The target is a DUF4157 domain-containing protein from Methylotenera.

Target sequence: MAVERPLTQTEQQLFSPYFKAHTLKIVRIIEGYVPFWLFQRMSGVVVGHRIYLRVPLKPLHADLLYSAANIELLAHELTHVEQYLSGMTILKYLWASRCGYQNNPYEIEAYAKGAMVRAAYL

Starting minibinder: SENLKALKENYEEAAAKLSPEMQEELRILYERAIAAGLSEKNLAKLVKDYKILKFITKDYIKNNAKTEEDKAEAYAIRGSTFIFLIDQAIEAN

Predicted starting complex, target first:
């Protein structure tokens, strides 16, 4: 059964330098259910303000150490949430992917921001 | 209505290329949309959005798909996206 949750306070604090407060407030994490599959995005999919993860991502604040990979993944997916808030739609995303995932400017932006946030975290 | 007829044709077209499991998911959402009695505005938008989705899929298949597996994936993505569009249309109604 999929479980929807907001970002924890720790997650919001960690990402606050990089994303708008509104983004961090409205985003919802859904674990264990992914309604769409794109080949290049087997670990997660973003639709609107919802981040769907195939495998549950434990809260970063719990008793677990923050992994750099999880920081990068979340920053990547949060970038997609902000893209949706700024007018990206699933149709625009699919059109942008027509010449390959690697050439999709939405993905290029998300990978760049994920890498930047990870580097700052380390 | 003309849009209702178009929606039915779109449903039949999309379903024809899907696995049995995805056909059932699409059928459920299509029947819910019919039962919900979408407003003409929301119905017209759904029909328009599928037309765009169909164009994107056709363009990918013609210009970028290299294998039969690529084409099958494109149709599966079309079906999944259509399920999402129908669900959004029901919520907007």
């Amino acid at each position: 059964m999929a479980v929807e949750r907001p970002l924890t306070q720790t997650e919001q604090q960690l990402f606050s330098p990089y994303f708008k407060a509104h983004t961090l407030k409205i985003v919802r994490i859904i674990e264990g259910y992914v309604p769409f599959w794109l080949f290049q995005r087997m670990s997660g999919v973003v639709v609107g303000h919802r981040i769907y993860l195939r495998v549950p991502l434990k809260p970063l604040h719990a008793d677990l150490l923050y992994s750099a990979a999880n920081i990068e993944l979340l920053a990547h997916e949060l970038t997609h949430v902000e893209q949706y808030l700024s007018g990206m739609t699933i149709l625009k995303y699919l059109w942008a992917s027509r010449c390959g995932y690697q050439n999709n400017p939405y993905e290029i932006e998300a990978y760049a921001k994920g890498a930047m946030v990870r580097a700052a975290y380390l | 209505s003309e849009n209702l007829k178009a929606l039915k044709e779109n449903y039949e077209e999309a379903a024809a290329k899907l696995s049995p499991e995805m056909q059932e998911e699409l059928r459920i959402l299509y029947e819910r949309a019919i039962a919900a009695g979408l407003s003409e505005k929301n119905l017209a938008k759904l029909v328009k959005d599928y037309k765009i989705l169909k164009f994107i899929t056709k363009d990918y298949i013609k210009n970028n798909a290299k294998t039969e597996e690529d084409k099958a994936e494109a149709y599966a993505i079309r079906g999944s996206t259509f399920i999402f569009l129908i669900d959004q249309a029901i919520e907007a109604n």

All structures and binding effects here were computed rather than measured, so they could be mistaken.

## Step 1: L53R

Relative to the starting design, L53R reduced predicted binding. The binder's L53, on helix 3, had rested against target L91, and the arginine variant could not be placed reliably. A charge probably suited this hydrophobic spot poorly, and leucine stayed.

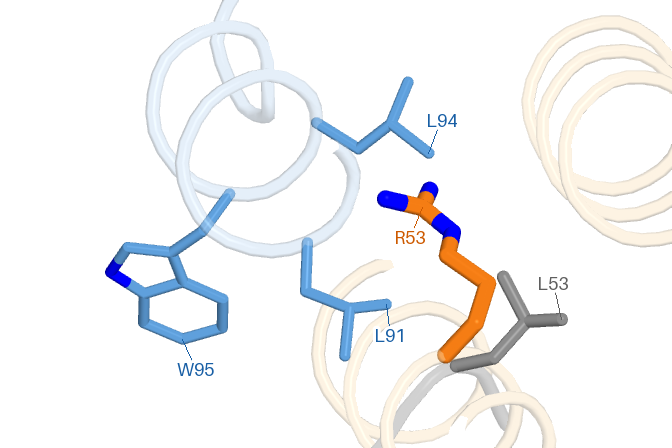
L53R beside target L91, L94 and W95, with the old side chain gray, the new one orange and target residues blue. Here and below, any dashes link polar atoms that lie close in one sampled model; the description keeps to bonds found in a majority of the models.

## Step 2: D49M

The computed binding call for D49M was a loss. D49, also on helix 3, had touched target L91, and the variant had no dependable binding mode. Methionine would seem a natural partner for leucine, so that contact did not explain the result. Aspartate was kept.

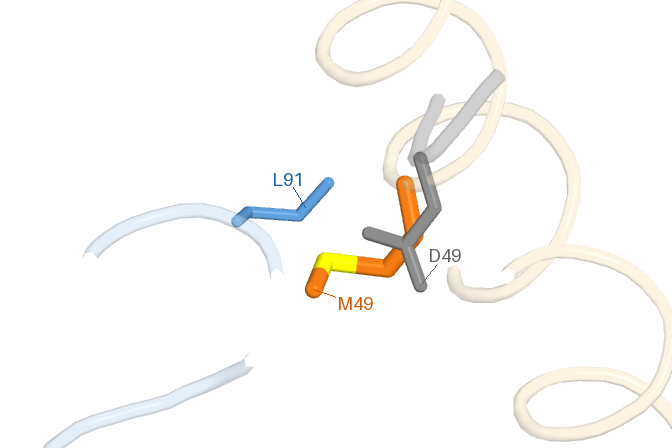
D49M with target L91.

## Step 3: I77M and T81I

The predicted consequence of I77M with T81I was weakened binding. On binder helix 4, I77 had met target L94, while T81 had met target I90 and L94. The variant's placement was uncertain. A longer or bulkier side chain may have disturbed the fit, but neither mutation was tested alone. Both were dropped.

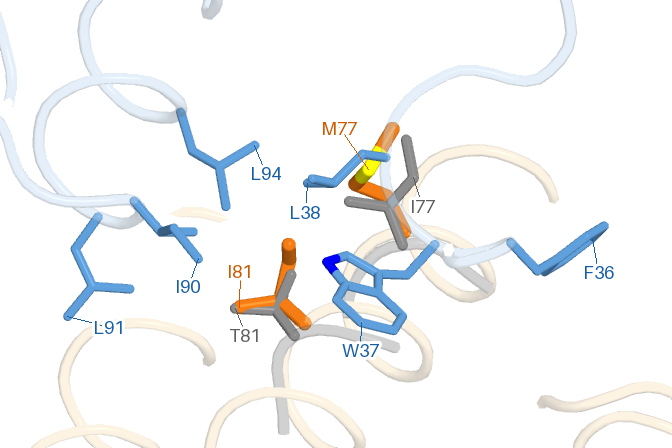
I77M and T81I among target residues including I90, L91 and L94.

## Step 4: L53Y and N64L

Combining L53Y and N64L lowered modelled binding, leaving the start as the best design so far. Binder L53 had contacted target L91, whereas binder N64 had only grazed target R98 and C99. No convincing complex emerged. The tyrosine ring may have fitted badly, though N64L could also have contributed.

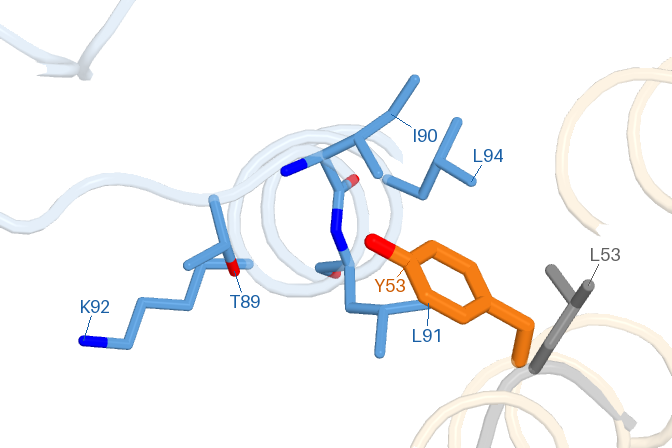
L53Y, laid onto the earlier design's pose, near target I90, L91 and L94.

## Step 5: D59V

For D59V, the predicted binding call was a large gain. D59 on helix 3 had leaned on target W95, and valine kept that contact while also reaching target R98. Nearby, binder N63 and N64 gained hydrogen bonds to the target backbone at R98 and G100, respectively, although binder I77 lost touch with target L94.

Valine probably gave the tryptophan ring and the arginine's aliphatic stem a better surface than a carboxylate, which is costly to remove from water. This became the best design so far.

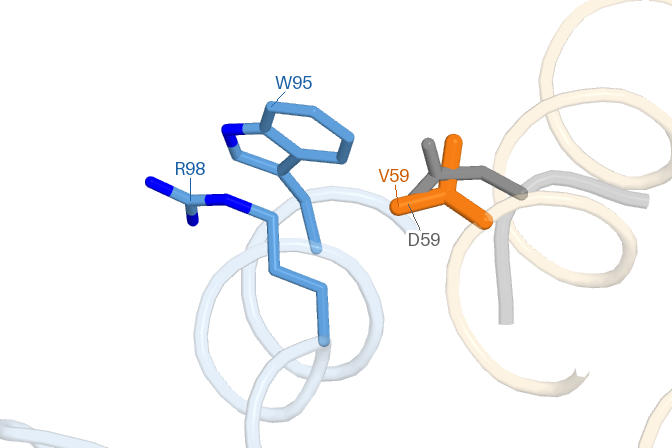
D59V with target W95 and R98.

## Step 6: E21A

The expected consequence of E21A was preserved binding. In the D59V design, E21 on helix 2 lay against target F36, while alanine made no lasting contact. That interaction apparently contributed little, and the mutation was not carried forward.

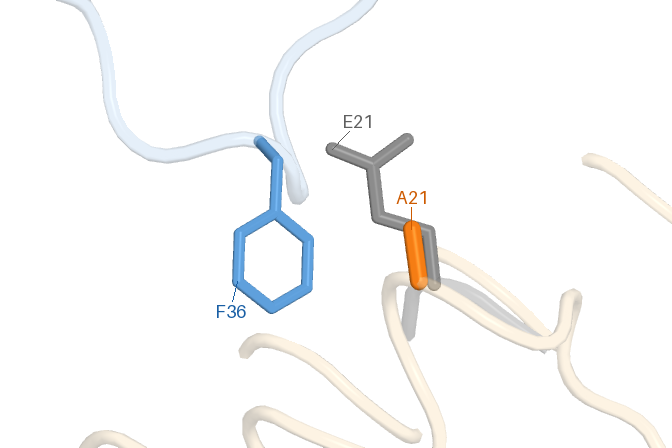
E21A next to target F36.

## Step 7: L53W and I56Y

L53W with I56Y sharply reduced predicted binding and was discarded. Both original residues had touched target L91, with binder I56 also reaching target L94 and W95. The variant found no credible pose. Large aromatic rings plausibly crowded this closely fitted stretch of helix 3.

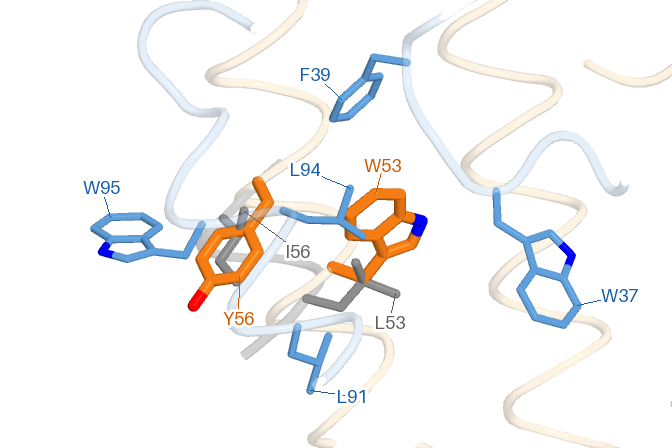
L53W and I56Y with target residues including L91, L94 and W95.

## Step 8: E21Y and F84A

The modelled binding call for E21Y with F84A was no change. Tyrosine kept the contact with target F36. On helix 4, F84 had touched target W37, V47 and I90, but alanine retained only W37.

Elsewhere, binder L85 picked up target L91, binder E91 formed a salt bridge with target R50, and binder T81 lost target I90. Gains may have offset losses. Neither mutation was kept.

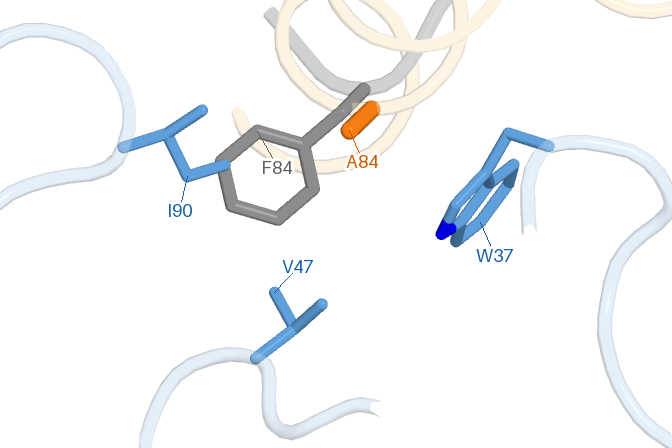
F84A facing target W37, V47 and I90.

## Step 9: E73D and F84I

The computed consequence of E73D with F84I was strengthened binding. Neither acid at position 73, on helix 4, held a steady target contact. At 84, isoleucine kept target V47 and exchanged W37 and I90 for L38, while binder N64 lost its hydrogen bond to target G100.

A branched aliphatic side chain may have matched this patch better than a flat ring, although the two effects were not separated. Both mutations joined D59V in the best design so far.

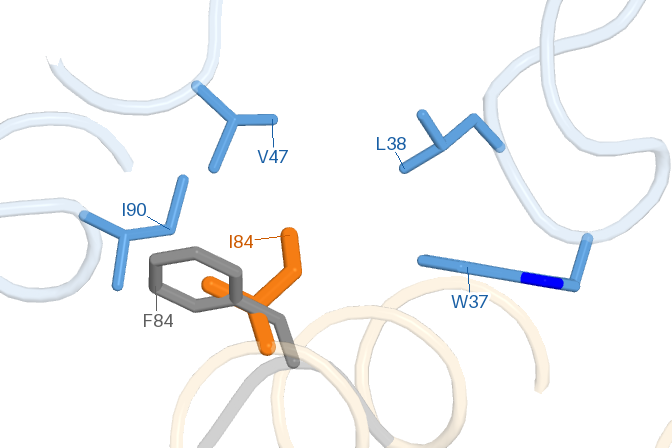
F84I with target W37, L38, V47 and I90.

## Step 10: L53F and I77Y

Together, L53F and I77Y greatly reduced expected binding. Binder L53 had sat against target L91, and binder I77 by now against target F39. With no trustworthy pose for the variant, crowding by either ring was only a plausible explanation. The pair was dropped.

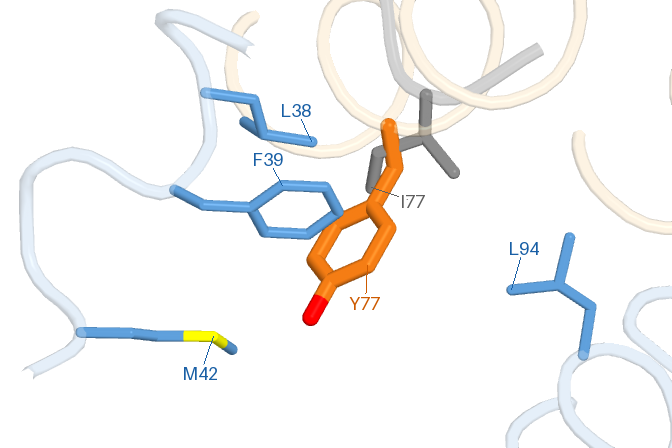
I77Y near target L38, F39, M42 and L94.

## Step 11: E25F

The binding prediction for E25F came out as no change. Glutamate and phenylalanine at this helix 2 position both contacted target F36 and W37. Binder N64 regained its hydrogen bond to the target's G100 backbone, while binder I77 lost target F39. An extra ring beside the target's aromatics seemed to offer no net benefit, and E25 stayed.

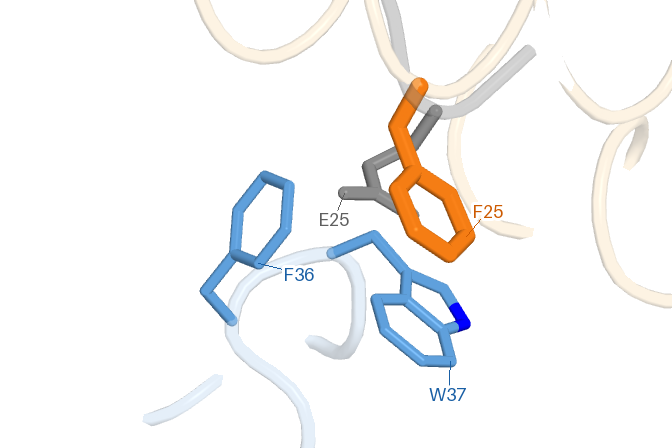
E25F alongside target F36 and W37.

## Step 12: Y60M

The modelled consequence of Y60M was preserved binding. Y60 on helix 3 had lain against target R98, whereas methionine only brushed target L94 and R98. Binder I77 regained contact with target L94, perhaps compensating. The best design so far was unchanged.

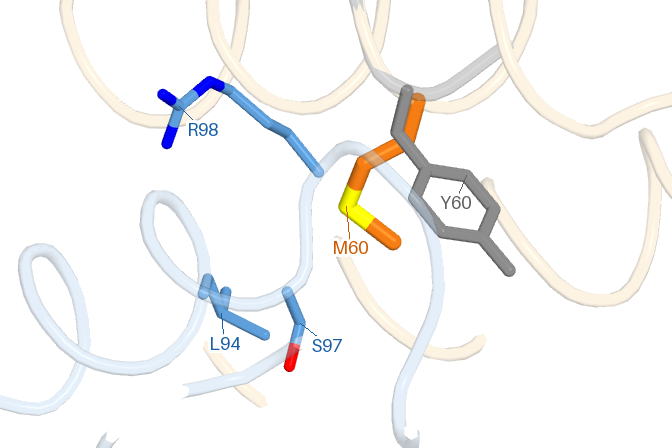
Y60M with target L94, S97 and R98.

## Step 13: Y60I

Y60I did essentially nothing to predicted binding. Isoleucine kept tyrosine's contact with target R98 and added target L94, which binder I77 again reached too. The position seemed to tolerate several hydrophobic shapes without rewarding the extra contact, and tyrosine was retained.

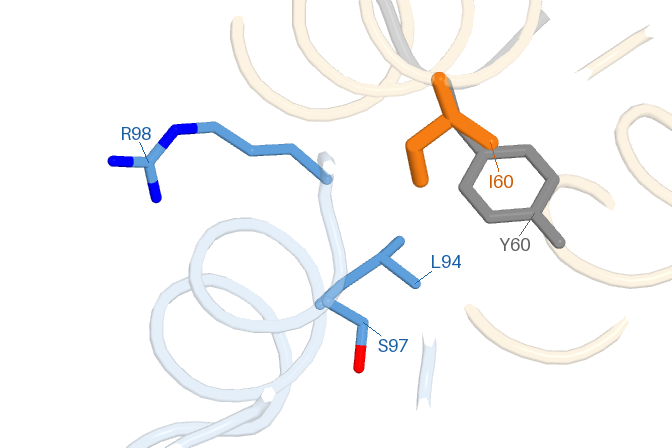
Y60I beside target L94, S97 and R98.

## Step 14: L29H and D73E

The computed call for L29H with D73E was a gain in binding. On helix 2, L29 had made no persistent target contact, and histidine only skimmed target W37. D73E restored the starting glutamate, still without a steady partner, while binder L85 gained target L91.

These small changes did not clearly explain the gain, and neither mutation could be credited alone. Both went into the best design so far.

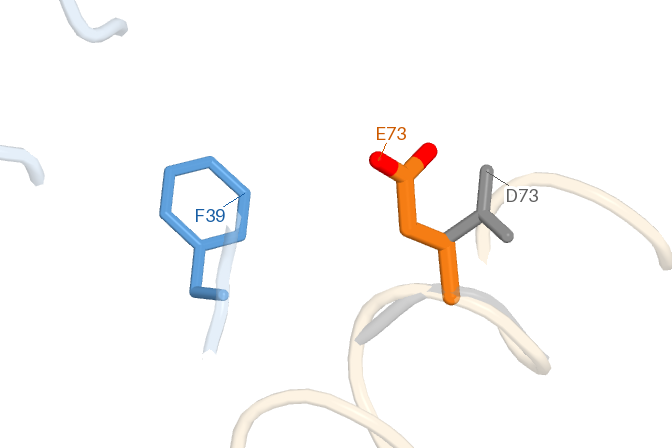
D73E shown with target F39.

## Step 15: I56F and N64D

The predicted consequence of I56F with N64D was much weaker binding. Binder I56 had nestled among target L91, L94 and W95. Binder N64 had hydrogen-bonded to the target's R98 backbone and touched C99.

The variant could not be positioned with confidence and was set aside. Phenylalanine may have been too bulky, and aspartate lacks asparagine's side-chain hydrogen bond donor, so either could have been responsible.

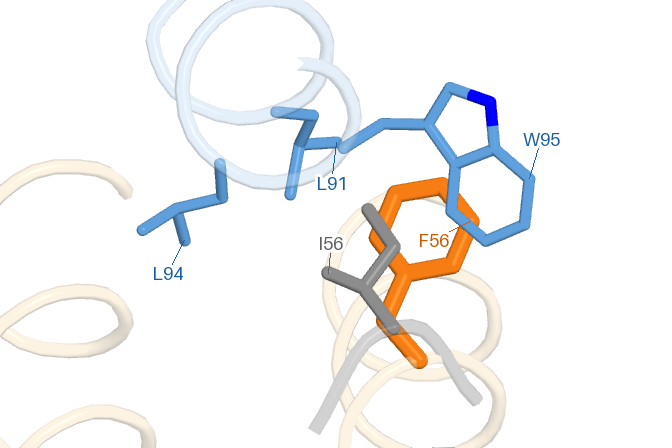
I56F with target L91, L94 and W95.

## Step 16: L53I and I84V

Relative to the best design so far, L53I with I84V reduced modelled binding. Binder residue 53 switched from target L91 to L94, and binder I56 also lost target L91. I84 had by now spanned target L38, V47 and I90, but valine reached only I90. Altered branching at 53, shorter reach at 84 or both probably loosened the packing. Neither was kept.

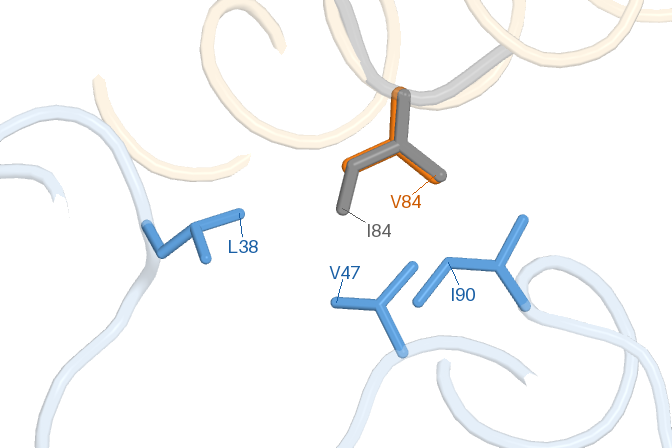
I84V facing target L38, V47 and I90.

## Step 17: V59M and S80E

The predicted binding call for V59M with S80E was a large loss. Methionine kept target W95 but lost R98. On helix 4, glutamate preserved serine's hydrogen bond to the target's W37 backbone and added contact with F36.

However, binder E21 lost target F36, and binder E25 lost both F36 and W37. The longer, charged residue at 80 may have shifted this target loop away from helix 2, though V59M could share the blame. Both were dropped.

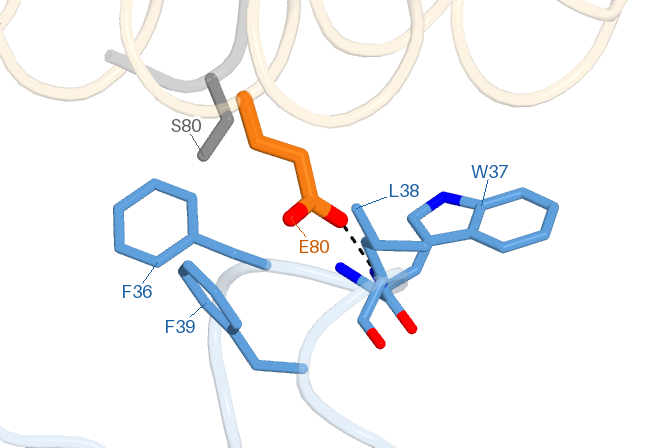
S80E beside target F36, W37, L38 and F39.

## What this target wants from a binder

The best design overall came from step 14. It carried L29H, D59V and F84I, and its predicted binding was far better than the start's, with a confidently modelled interface.

Final sequence: SENLKALKENYEEAAAKLSPEMQEELRIHYERAIAAGLSEKNLAKLVKDYKILKFITKVYIKNNAKTEEDKAEAYAIRGSTFIILIDQAIEAN

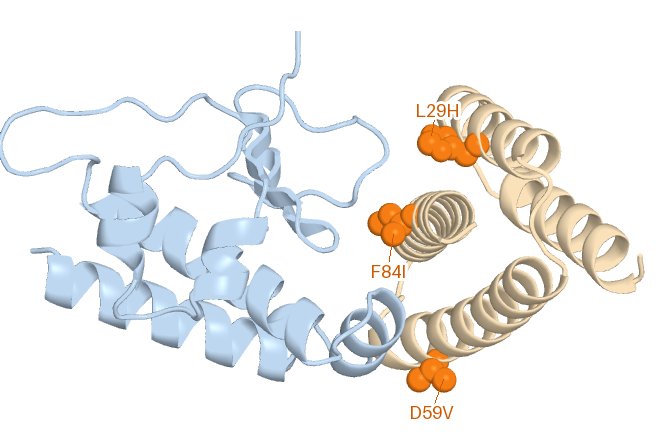
The whole final complex, with the target pale blue, the binder pale orange and the side chains from L29H, D59V and F84I as orange spheres.

The predictions favored closely fitted aliphatic side chains against the target helix bearing I90, L91, L94 and W95. On binder helix 3, that meant leucine at 53, isoleucine at 56 and valine at 59, the clearest single improvement. Binder D49, I52 and F55 completed that face, while the amides of N63 and N64 hydrogen-bonded to the target's R98 backbone.

On helix 4, the favored arrangement had a mid-sized hydrophobe, I84, against target L38, V47 and I90, and a small polar residue, S80, at the target's W37 backbone. Binder I77, T81 and L85 added packing, and binder E91 paired with target R50. Helix 2 covered target F36 and W37 through binder E21, M22 and E25. Binder positions 21, 25 and 60 tolerated the replacements tried.

The predictions argued against arginine at binder position 53 and methionine at 49. On the weaker evidence of paired mutations, they also disfavored aromatic rings at 53, 56 and 77, along with the combinations I77M with T81I, L53I with I84V, and V59M with S80E. Added hydrophobicity appeared to help only where the side chain's shape also fitted.